A lysine on a helix of the target lies at the centre of this binding site, where it meets residues from both chains of an antibody Fv. The target is the CRISPR-associated endoribonuclease Cas2 from Spirochaetota, possibly one domain of it. All structures and binding outcomes here are predictions, with no affinity measurement behind them.

Target sequence: MDFEENGKLISIDPFRNQDKISTKSEKWIVLYDIRDNKRLRKVAKIMENYGIRVQKSVFEIFASSDVIQRLRYRVQKVIMIDDYVLYINVCEEDWQKQIKYGVKACGYEQKDFQIL

Starting Fv: VH: EVKLHQSGAELVNPGASVKISCKAPGYDFTYSFIEWVKQRPGHGLEWIGEIYPYDGGTNYNEKFKDKATFTADTSSNTAYMQLSSLTSDDSAVYYCAKTPFGYWGQGTTVTVSS VL: DIELTQSPSSMYASLGERVTITCKASQDIEDVINWFQQKPGKSPKTLIYHADSLADGVPSRFSGSGSGQDYSLIISSLEFEDMGIYYCLQNYDSPSTFGGGTKLELK

Folding the sequences together gives this model.
């Protein structure tokens, strides 16, 4: 199963209209499957600058659309074609509907990154 | 070993335009940045800019924004750089590259005659 | 723009010698730096991706190290075929920038 057949396309627009950039923080879930251990560590390090790890390869990121586009650019410069990254924007209503279960689901929030 | 293939050398008059092609093997063209690089003798390597073929998004070095224009055709797995209003300063070898894999084209020599 | 200061600009070295070429960025570039070798009349060849990852087909005598702003390319035991010009490139932010190059010549 290759990256293209999974239907997840990465679109990066490093030129953004400054007047259209939202100042409102958005809620994102980012998950990835990186096929090389060195690249995996590099992607994780990038993600730690932007959000909170909630699983080995899953982050919650609260950031403006401008910041998310910068994150996507930096990740795209590291990943290879056999890697997979998914960025899910979740509206506030659906974010509030999350149901979290298990003690380990909160394992990083107390010690981990405190980026907003 | 996979390599990028560029169009051949160009000898052109001042003020003209040229369009350099860069063909990649198809399997990851759409989802990789195509980078464009200039090299003049004694000047090292200069980054001109890049294009992301999936959505056509571009970044240009400010120095080249009025000189170079990038396009990409995903159906032929070919990226293009057009250089306009050529002067003698534009005489150089131009490379395309695909990152992060670091595959480079063989280079295209552009010579702007007097 | 992120400047890369590459040192030295040129050097002579003997066969078997350990060679170190450095690249200092004007800001933290989070390991998003590549190293290239270029021989006369040829296109550049990628040696090292992402600070420390060896590209396919590159001899194991080449290695990369560093973090933050300070990065190095290391040739553990110089061979005759290693003569040429070496460049670093950051792909961390647009515009991407090259170091000024290091010409490596046989002593």
């Amino acid at each position: 199963m290759d990256f293209e057949e999974n239907g997840k396309l990465i679109s990066i627009d490093p030129f953004r209209n400054q007047d259209k950039i939202s100042t409102k923080s958005e809620k994102w879930i980012v998950l990835y499957d990186i096929r090389d251990n060195k690249r995996l560590r590099k992607v994780a390090k990038i993600m730690e600058n932007y959000g909170i790890r909630v699983q080995k390869s899953v982050f919650e990121i609260f950031a403006s659309s401008d910041v998310i586009q910068r994150l996507r650019y930096r990740v795209q410069k590291v990943i290879m074609i056999d890697d997979y990254v998914l960025y899910i924007n979740v509206c506030e209503e659906d974010w509030q509907k999350q149901i979290k279960y298990g003690v380990k689901a909160c394992g990083y929030e107390q010690k981990d990154f405190q980026i907003l | 070993e996979v390599k990028l293939h560029q169009s051949g050398a160009e000898l052109v008059n001042p003020g003209a335009s040229v369009k350099i092609s860069c063909k990649a093997p198809g399997y990851d063209f759409t989802y990789s940045f195509i980078e464009w690089v200039k090299q003049r003798p004694g000047h090292g390597l200069e980054w001109i800019g890049e294009i992301y073929p999936y959505d056509g998004g571009t970044n240009y070095n400010e120095k080249f924004k009025d000189k170079a224009t990038f396009t990409a055709d995903t159906s032929s797995n070919t990226a293009y750089m057009q250089l306009s209003s050529l002067t003698s300063d534009d005489s150089a070898v131009y490379y395309c590259a695909k990152t992060p894999f670091g595959y480079w084209g063989q280079g295209t020599t552009v010579t702007v005659s007097s | 723009d992120i400047e890369l200061t590459q040192s030295p600009s040129s050097m002579y070295a003997s066969l078997g010698e350990r060679v170190t070429i450095t690249c200092k960025a004007s800001q933290d570039i989070e390991d998003v730096i590549n190293w290239f070798q270029q021989k006369p009349g040829k296109s550049p060849k990628t040696l090292i991706y992402h600070a420390d990852s060896l590209a396919d087909g590159v001899p194991s005598r080449f290695s990369g190290s560093g973090s933050g702003q300070d990065y190095s390319l290391i040739i553990s035991s110089l061979e005759f075929e290693d003569m040429g010009i070496y460049y670093c490139l950051q792909n961390y932010d647009s515009p991407s920038t090259f170091g000024g190059g290091t010409k490596l010549e046989l002593k």

Residues are numbered sequentially along each chain, not by an antibody scheme. The central lysine, target K77, forms salt bridges with heavy E35 and E50 and lies against heavy F33 and light N91. The heavy chain also covers target Y73, Q76, M80 and I81, while the light chain faces target K38, K42, N49 and R74. Each round edits the incumbent, the best design so far, and is compared with it.

Round 1 combines heavy F33→G / light D52→M, which is predicted to destabilize the complex severely. In the incumbent, heavy F33 lies against target I12, Y73, Q76 and K77, and light D52 makes a salt bridge with target K42 and a backbone hydrogen bond to K38. The variant cannot be placed reliably, so its contacts are unknown. Glycine removes a central aromatic surface and methionine removes a complementary charge; either loss could account for the result.

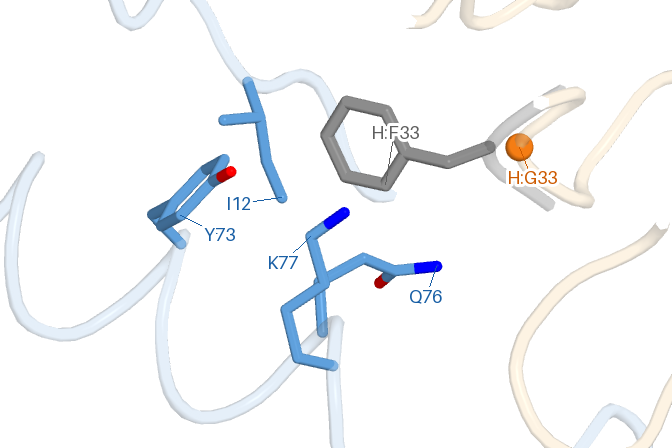
Heavy F33→G laid onto the earlier pose near target I12, Y73, Q76 and K77, with the old side chain gray, the new one orange and target residues blue. The close-ups each come from a single predicted structure, whose polar contacts are dashed; the discussion ignores those that don't recur across predictions.

In round 2, light V32→F / Y92→Q increases predicted affinity. Light V32 only grazes target K77, whereas phenylalanine reaches I46, R74 and K77, plausibly filling space along the nonpolar stems of the two basic side chains. Light Q92 stays against target R74 but lacks the tyrosine's hydrogen bond. As the Fv resettles, light H50 trades a hydrogen bond to the target K77 backbone for one to K42, and light D52 adds a salt bridge with K38. Neither edit is tested alone, and both enter the incumbent.

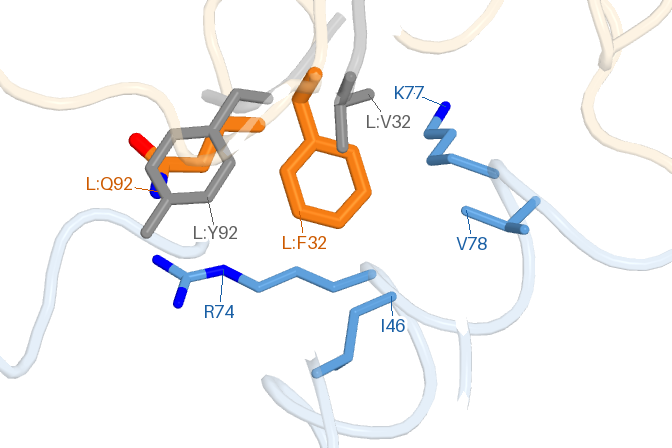
Light V32→F / Y92→Q with target I46, R74, K77 and V78.

Round 3 tests heavy P100→Y, and computed binding goes down sharply. The proline in CDR-H3 rests against target M80, while the tyrosine variant yields no dependable binding geometry. A large aromatic ring may not fit here, and removing proline may also loosen the loop. The edit is dropped.

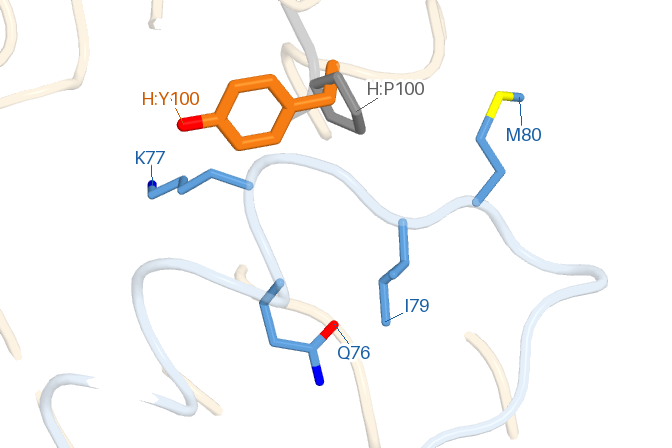
Heavy P100→Y with target Q76, K77, I79 and M80.

Light S53→N / N91→Y, in round 4, is predicted to be highly damaging. Light S53 sits at the fringe of target K38 and K42, and light N91 lies against K77. Both replacements are larger, so crowding is possible, but the modelled complex is too uncertain to show it or to identify the responsible edit. The incumbent stands.

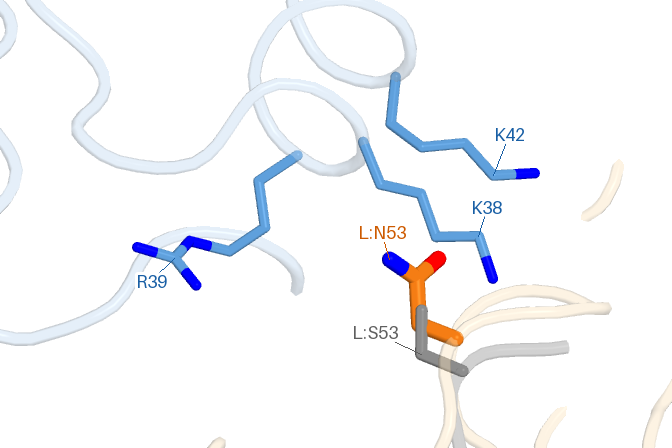
Light S53→N with target K38, R39 and K42.

Round 5 introduces heavy G56→D / F101→I, a pair predicted to be helpful. Heavy F101 has no consistent target contact in the incumbent, but isoleucine meets target M80, a reasonable match of aliphatic side chain and methionine. Heavy position 56 makes no lasting contact as either glycine or aspartate. The new packing may explain the gain, although an indirect effect of the aspartate cannot be excluded. Both edits are retained.

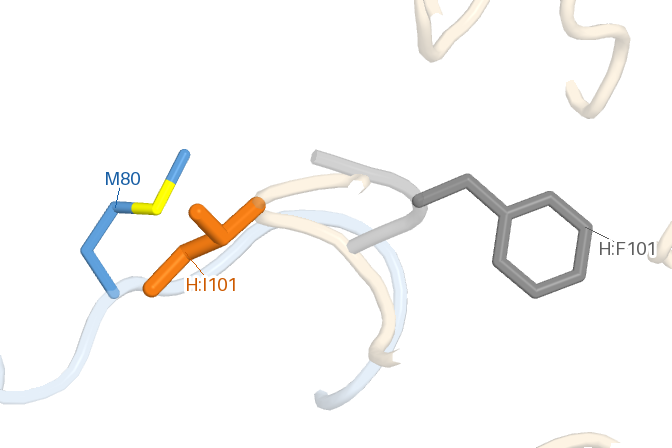
Heavy F101→I near target M80, with the old binder laid onto the new pose.

With heavy N59→L / light S94→V in round 6, predicted affinity decreases. Leucine fits more closely against target Y73 than asparagine does, while valine only skims R70 and Y73, much as serine skims Y73. The binding geometry changes: light Q92 gains a hydrogen bond to target R74, but heavy E50 loses its hydrogen bond to Y73 and light D93 its salt bridge with R74. These polar losses appear to outweigh the added nonpolar contact, and the pair is discarded.

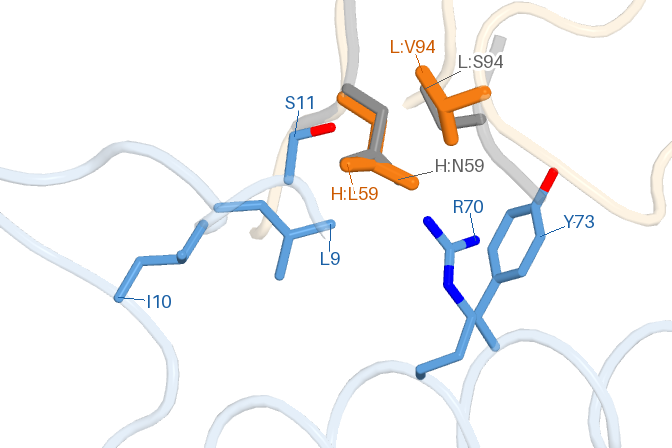
Heavy N59→L / light S94→V near target L9, I10, S11, R70 and Y73, with the old binder laid onto the new pose.

Round 7 makes the single edit light S94→P, which is predicted to stabilize the complex. The serine's glancing contact with target Y73 becomes close packing. Proline rings often sit well against aromatic side chains, and this one may also stiffen CDR-L3. Unlike the pair containing valine at this position, it costs no neighbouring polar interaction. Light P94 joins the incumbent.

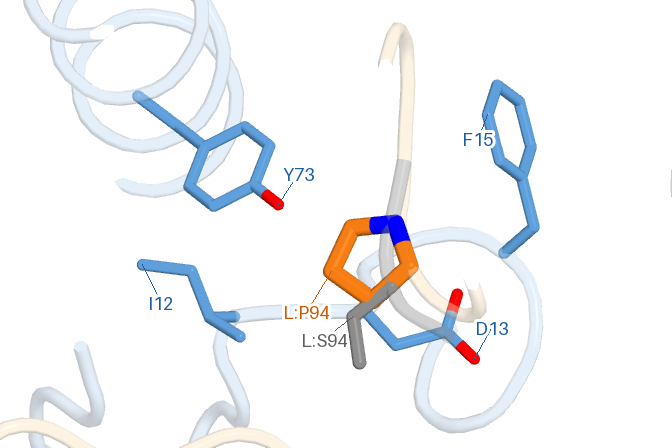
Light S94→P with target I12, D13, F15 and Y73.

In round 8, heavy P100→N / light D52→E is predicted to be very harmful. Heavy P100 now lies against both target K77 and M80; asparagine merely brushes Q76, K77 and I79. Light E52 keeps the negative charge but loses the salt bridges with target K38 and K42 and the backbone hydrogen bond to K38. The Fv moves, and light H50 loses a hydrogen bond to target K42 and its contact with V78. Side-chain length may matter as much as charge at light 52, though the two edits cannot be separated. Neither is kept.

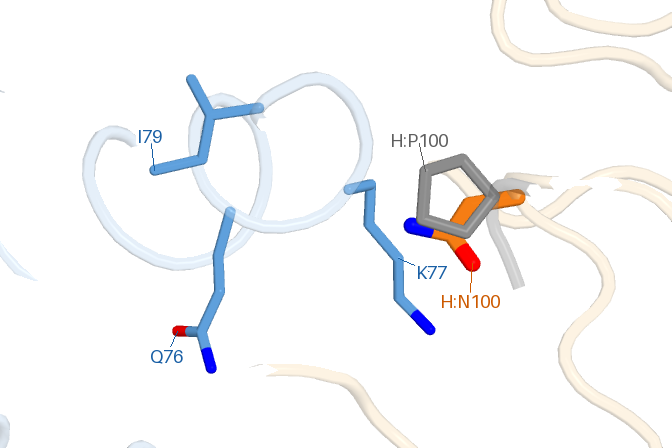
Heavy P100→N near target Q76, K77 and I79, with the old binder laid onto the new pose.

Computed binding goes up in round 9, with light Q27→Y / Y49→I. Light position 27 has no persistent target contact before or after. At framework position light 49, a tyrosine lying against target M80 gives way to an isoleucine only loosely near K77 and M80. Heavy Y52 also loses its packing against target Q76. The contacts do not explain the improvement, but both edits are carried forward.

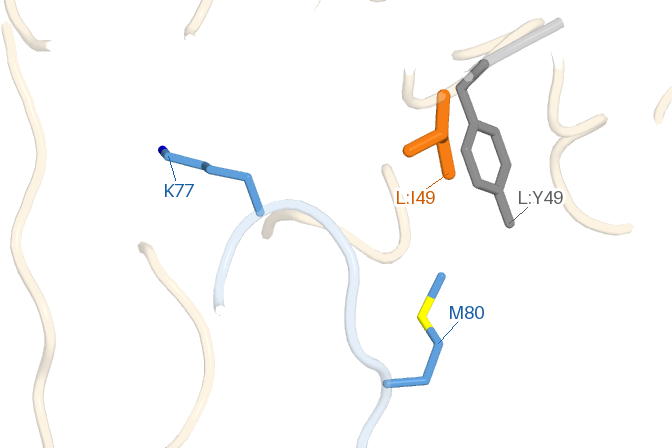
Light Y49→I with target K77 and M80.

Round 10 tests heavy Y27→V, which is predicted to destabilize the complex. The tyrosine rests on target I81, whereas valine makes no regular contact. Heavy D28 also loses I81, and heavy P100 exchanges its contact with target K77 for one with I79. The large ring probably helps hold CDR-H1 against this edge of the site, and it stays.

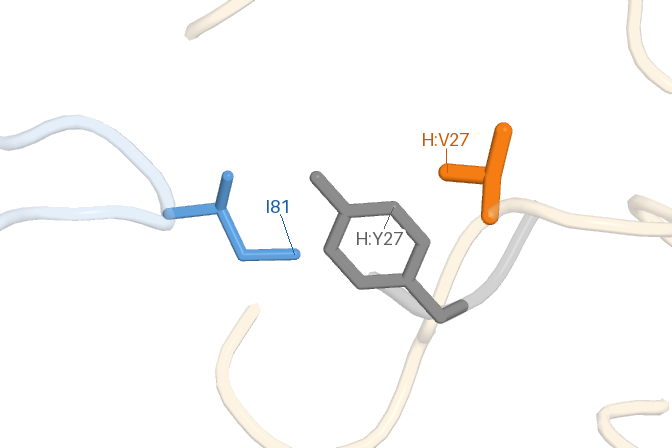
Heavy Y27→V with target I81.

Heavy P100→L lowers predicted affinity in round 11. Leucine keeps neither of the proline's contacts with target K77 and M80. In the altered geometry heavy I101 lies against target M80, but heavy Y27 leaves I81. Hydrophobicity alone seems insufficient at heavy 100, which points to proline's shape or backbone constraint. The incumbent is unchanged.

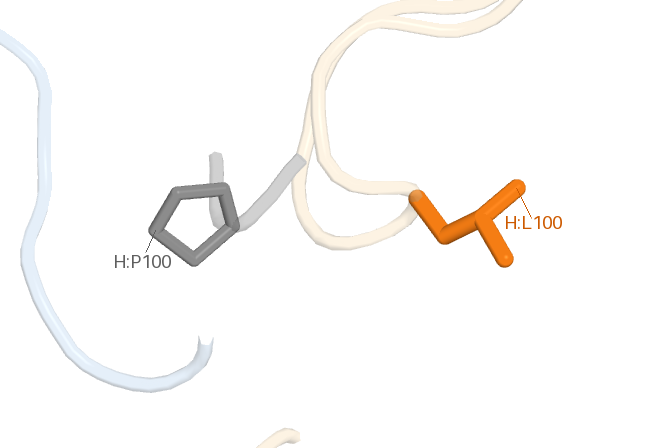
Heavy P100→L, with the old binder laid onto the new pose and no target residue close enough to be drawn.

Round 12 pairs heavy P100→F / light I49→E, and computed binding falls steeply. Phenylalanine retains contact with target K77 but not M80, glutamate gives up the isoleucine's marginal contacts with both, and the Fv is displaced. A charge may be poorly placed beside the methionine, and the result also fits the earlier replacements of proline. Both edits are rejected without their shares being resolved.

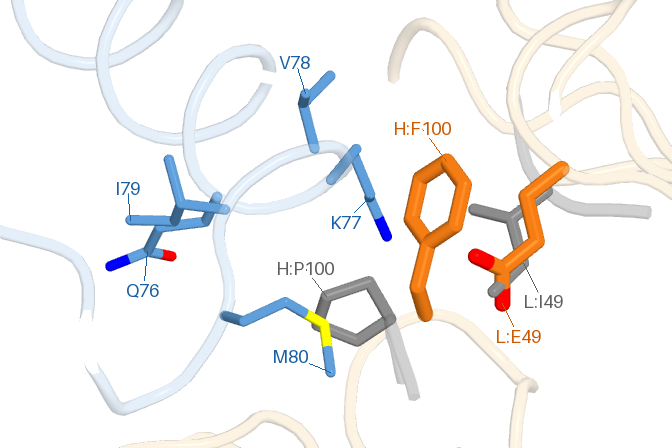
Heavy P100→F / light I49→E with target Q76, K77, V78, I79 and M80.

In round 13, heavy Y27→V / D28→Q is predicted to be harmful. Here valine does reach target I81, while glutamine touches it more weakly than aspartate does. Contact from heavy 27 is therefore not enough by itself. Both variants with this valine weaken the contact from heavy 28, consistent with tyrosine supporting the loop as a whole. The pair is not adopted.

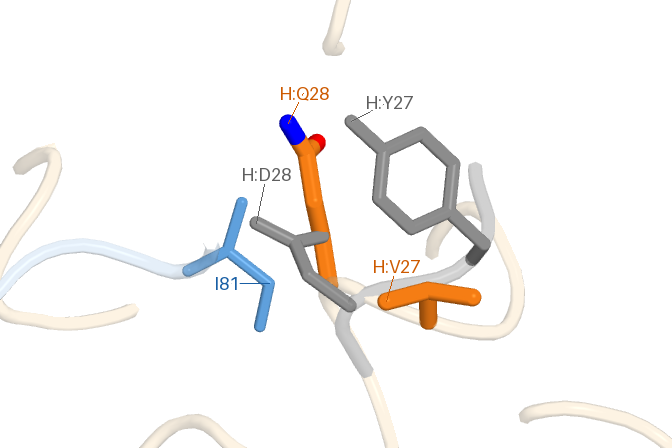
Heavy Y27→V / D28→Q near target I81, with the old binder laid onto the new pose.

Round 14 brings light S53→Y / N91→W, with a large decrease in predicted affinity. Tyrosine lies more closely against target K38 and K42 than serine does, and tryptophan keeps the contact with K77. Heavy Y52, P100 and I101 gain packing against target Q76, V78 and M80, respectively. However, light E30 and H50 lose hydrogen bonds to target N49 and K42, and light F32 parts from K77. The added bulk appears to displace more valuable interactions, so the incumbent remains.

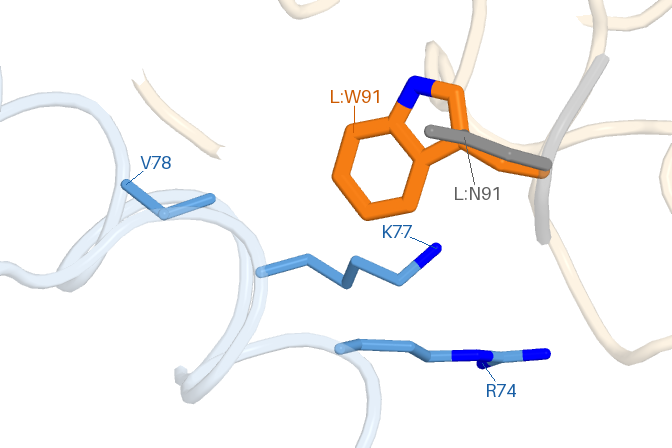
Light N91→W near target R74, K77 and V78, with the old binder laid onto the new pose.

Light D28→N / N91→Y, in round 15, is predicted to be tolerated, leaving computed binding about level. Light position 28 stays clear of steady target contact. Tyrosine lies against target K77 as asparagine does, while light F32 loses that contact, perhaps an even exchange. This suggests that light S53→N contributes to the loss in round 4, although the background differs. With no gain, the edits are not kept.

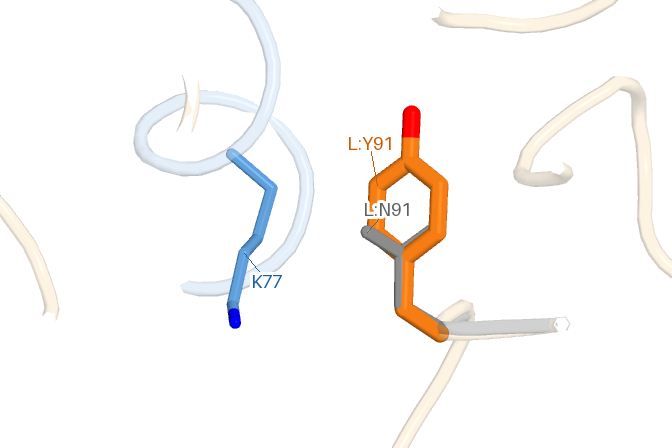
Light N91→Y near target K77, with the old binder laid onto the new pose.

The best design is the one from round 9, carrying heavy G56→D / F101→I and light Q27→Y / V32→F / Y49→I / Y92→Q / S94→P. Its predicted binding is far stronger than that of the starting Fv, and its interface is modelled with confidence.

Final Fv: VH: EVKLHQSGAELVNPGASVKISCKAPGYDFTYSFIEWVKQRPGHGLEWIGEIYPYDDGTNYNEKFKDKATFTADTSSNTAYMQLSSLTSDDSAVYYCAKTPIGYWGQGTTVTVSS VL: DIELTQSPSSMYASLGERVTITCKASYDIEDFINWFQQKPGKSPKTLIIHADSLADGVPSRFSGSGSGQDYSLIISSLEFEDMGIYYCLQNQDPPSTFGGGTKLELK

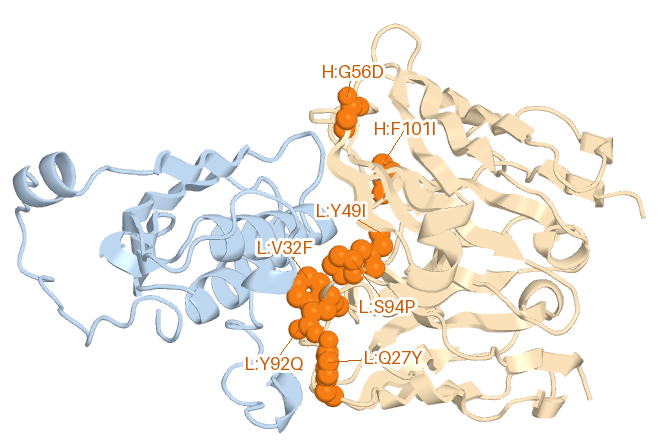
The final complex, with the target pale blue, the binder pale orange and side chains that differ from the start as orange spheres.

For this target, the predictions favor a binder that surrounds target K77 with acidic groups at heavy 35 and 50 and aromatic rings at heavy 33 and light 32. The other basic residues are met by carboxylates: light D52 for target K38 and K42, light D31 for K45, and light E30 and D93 for R74. Light H50 adds hydrogen bonding at target K42. Proline is favored at heavy 100, against target K77 and M80, and at light 94, against Y73, while heavy 27 prefers tyrosine to valine beside I81.

The predictions argue against replacing heavy P100 and against adding bulk at the expense of established hydrogen bonds and salt bridges. With less certainty, because these edits appear only in pairs, they also discourage removing the ring of heavy F33, altering light D52 or enlarging light S53.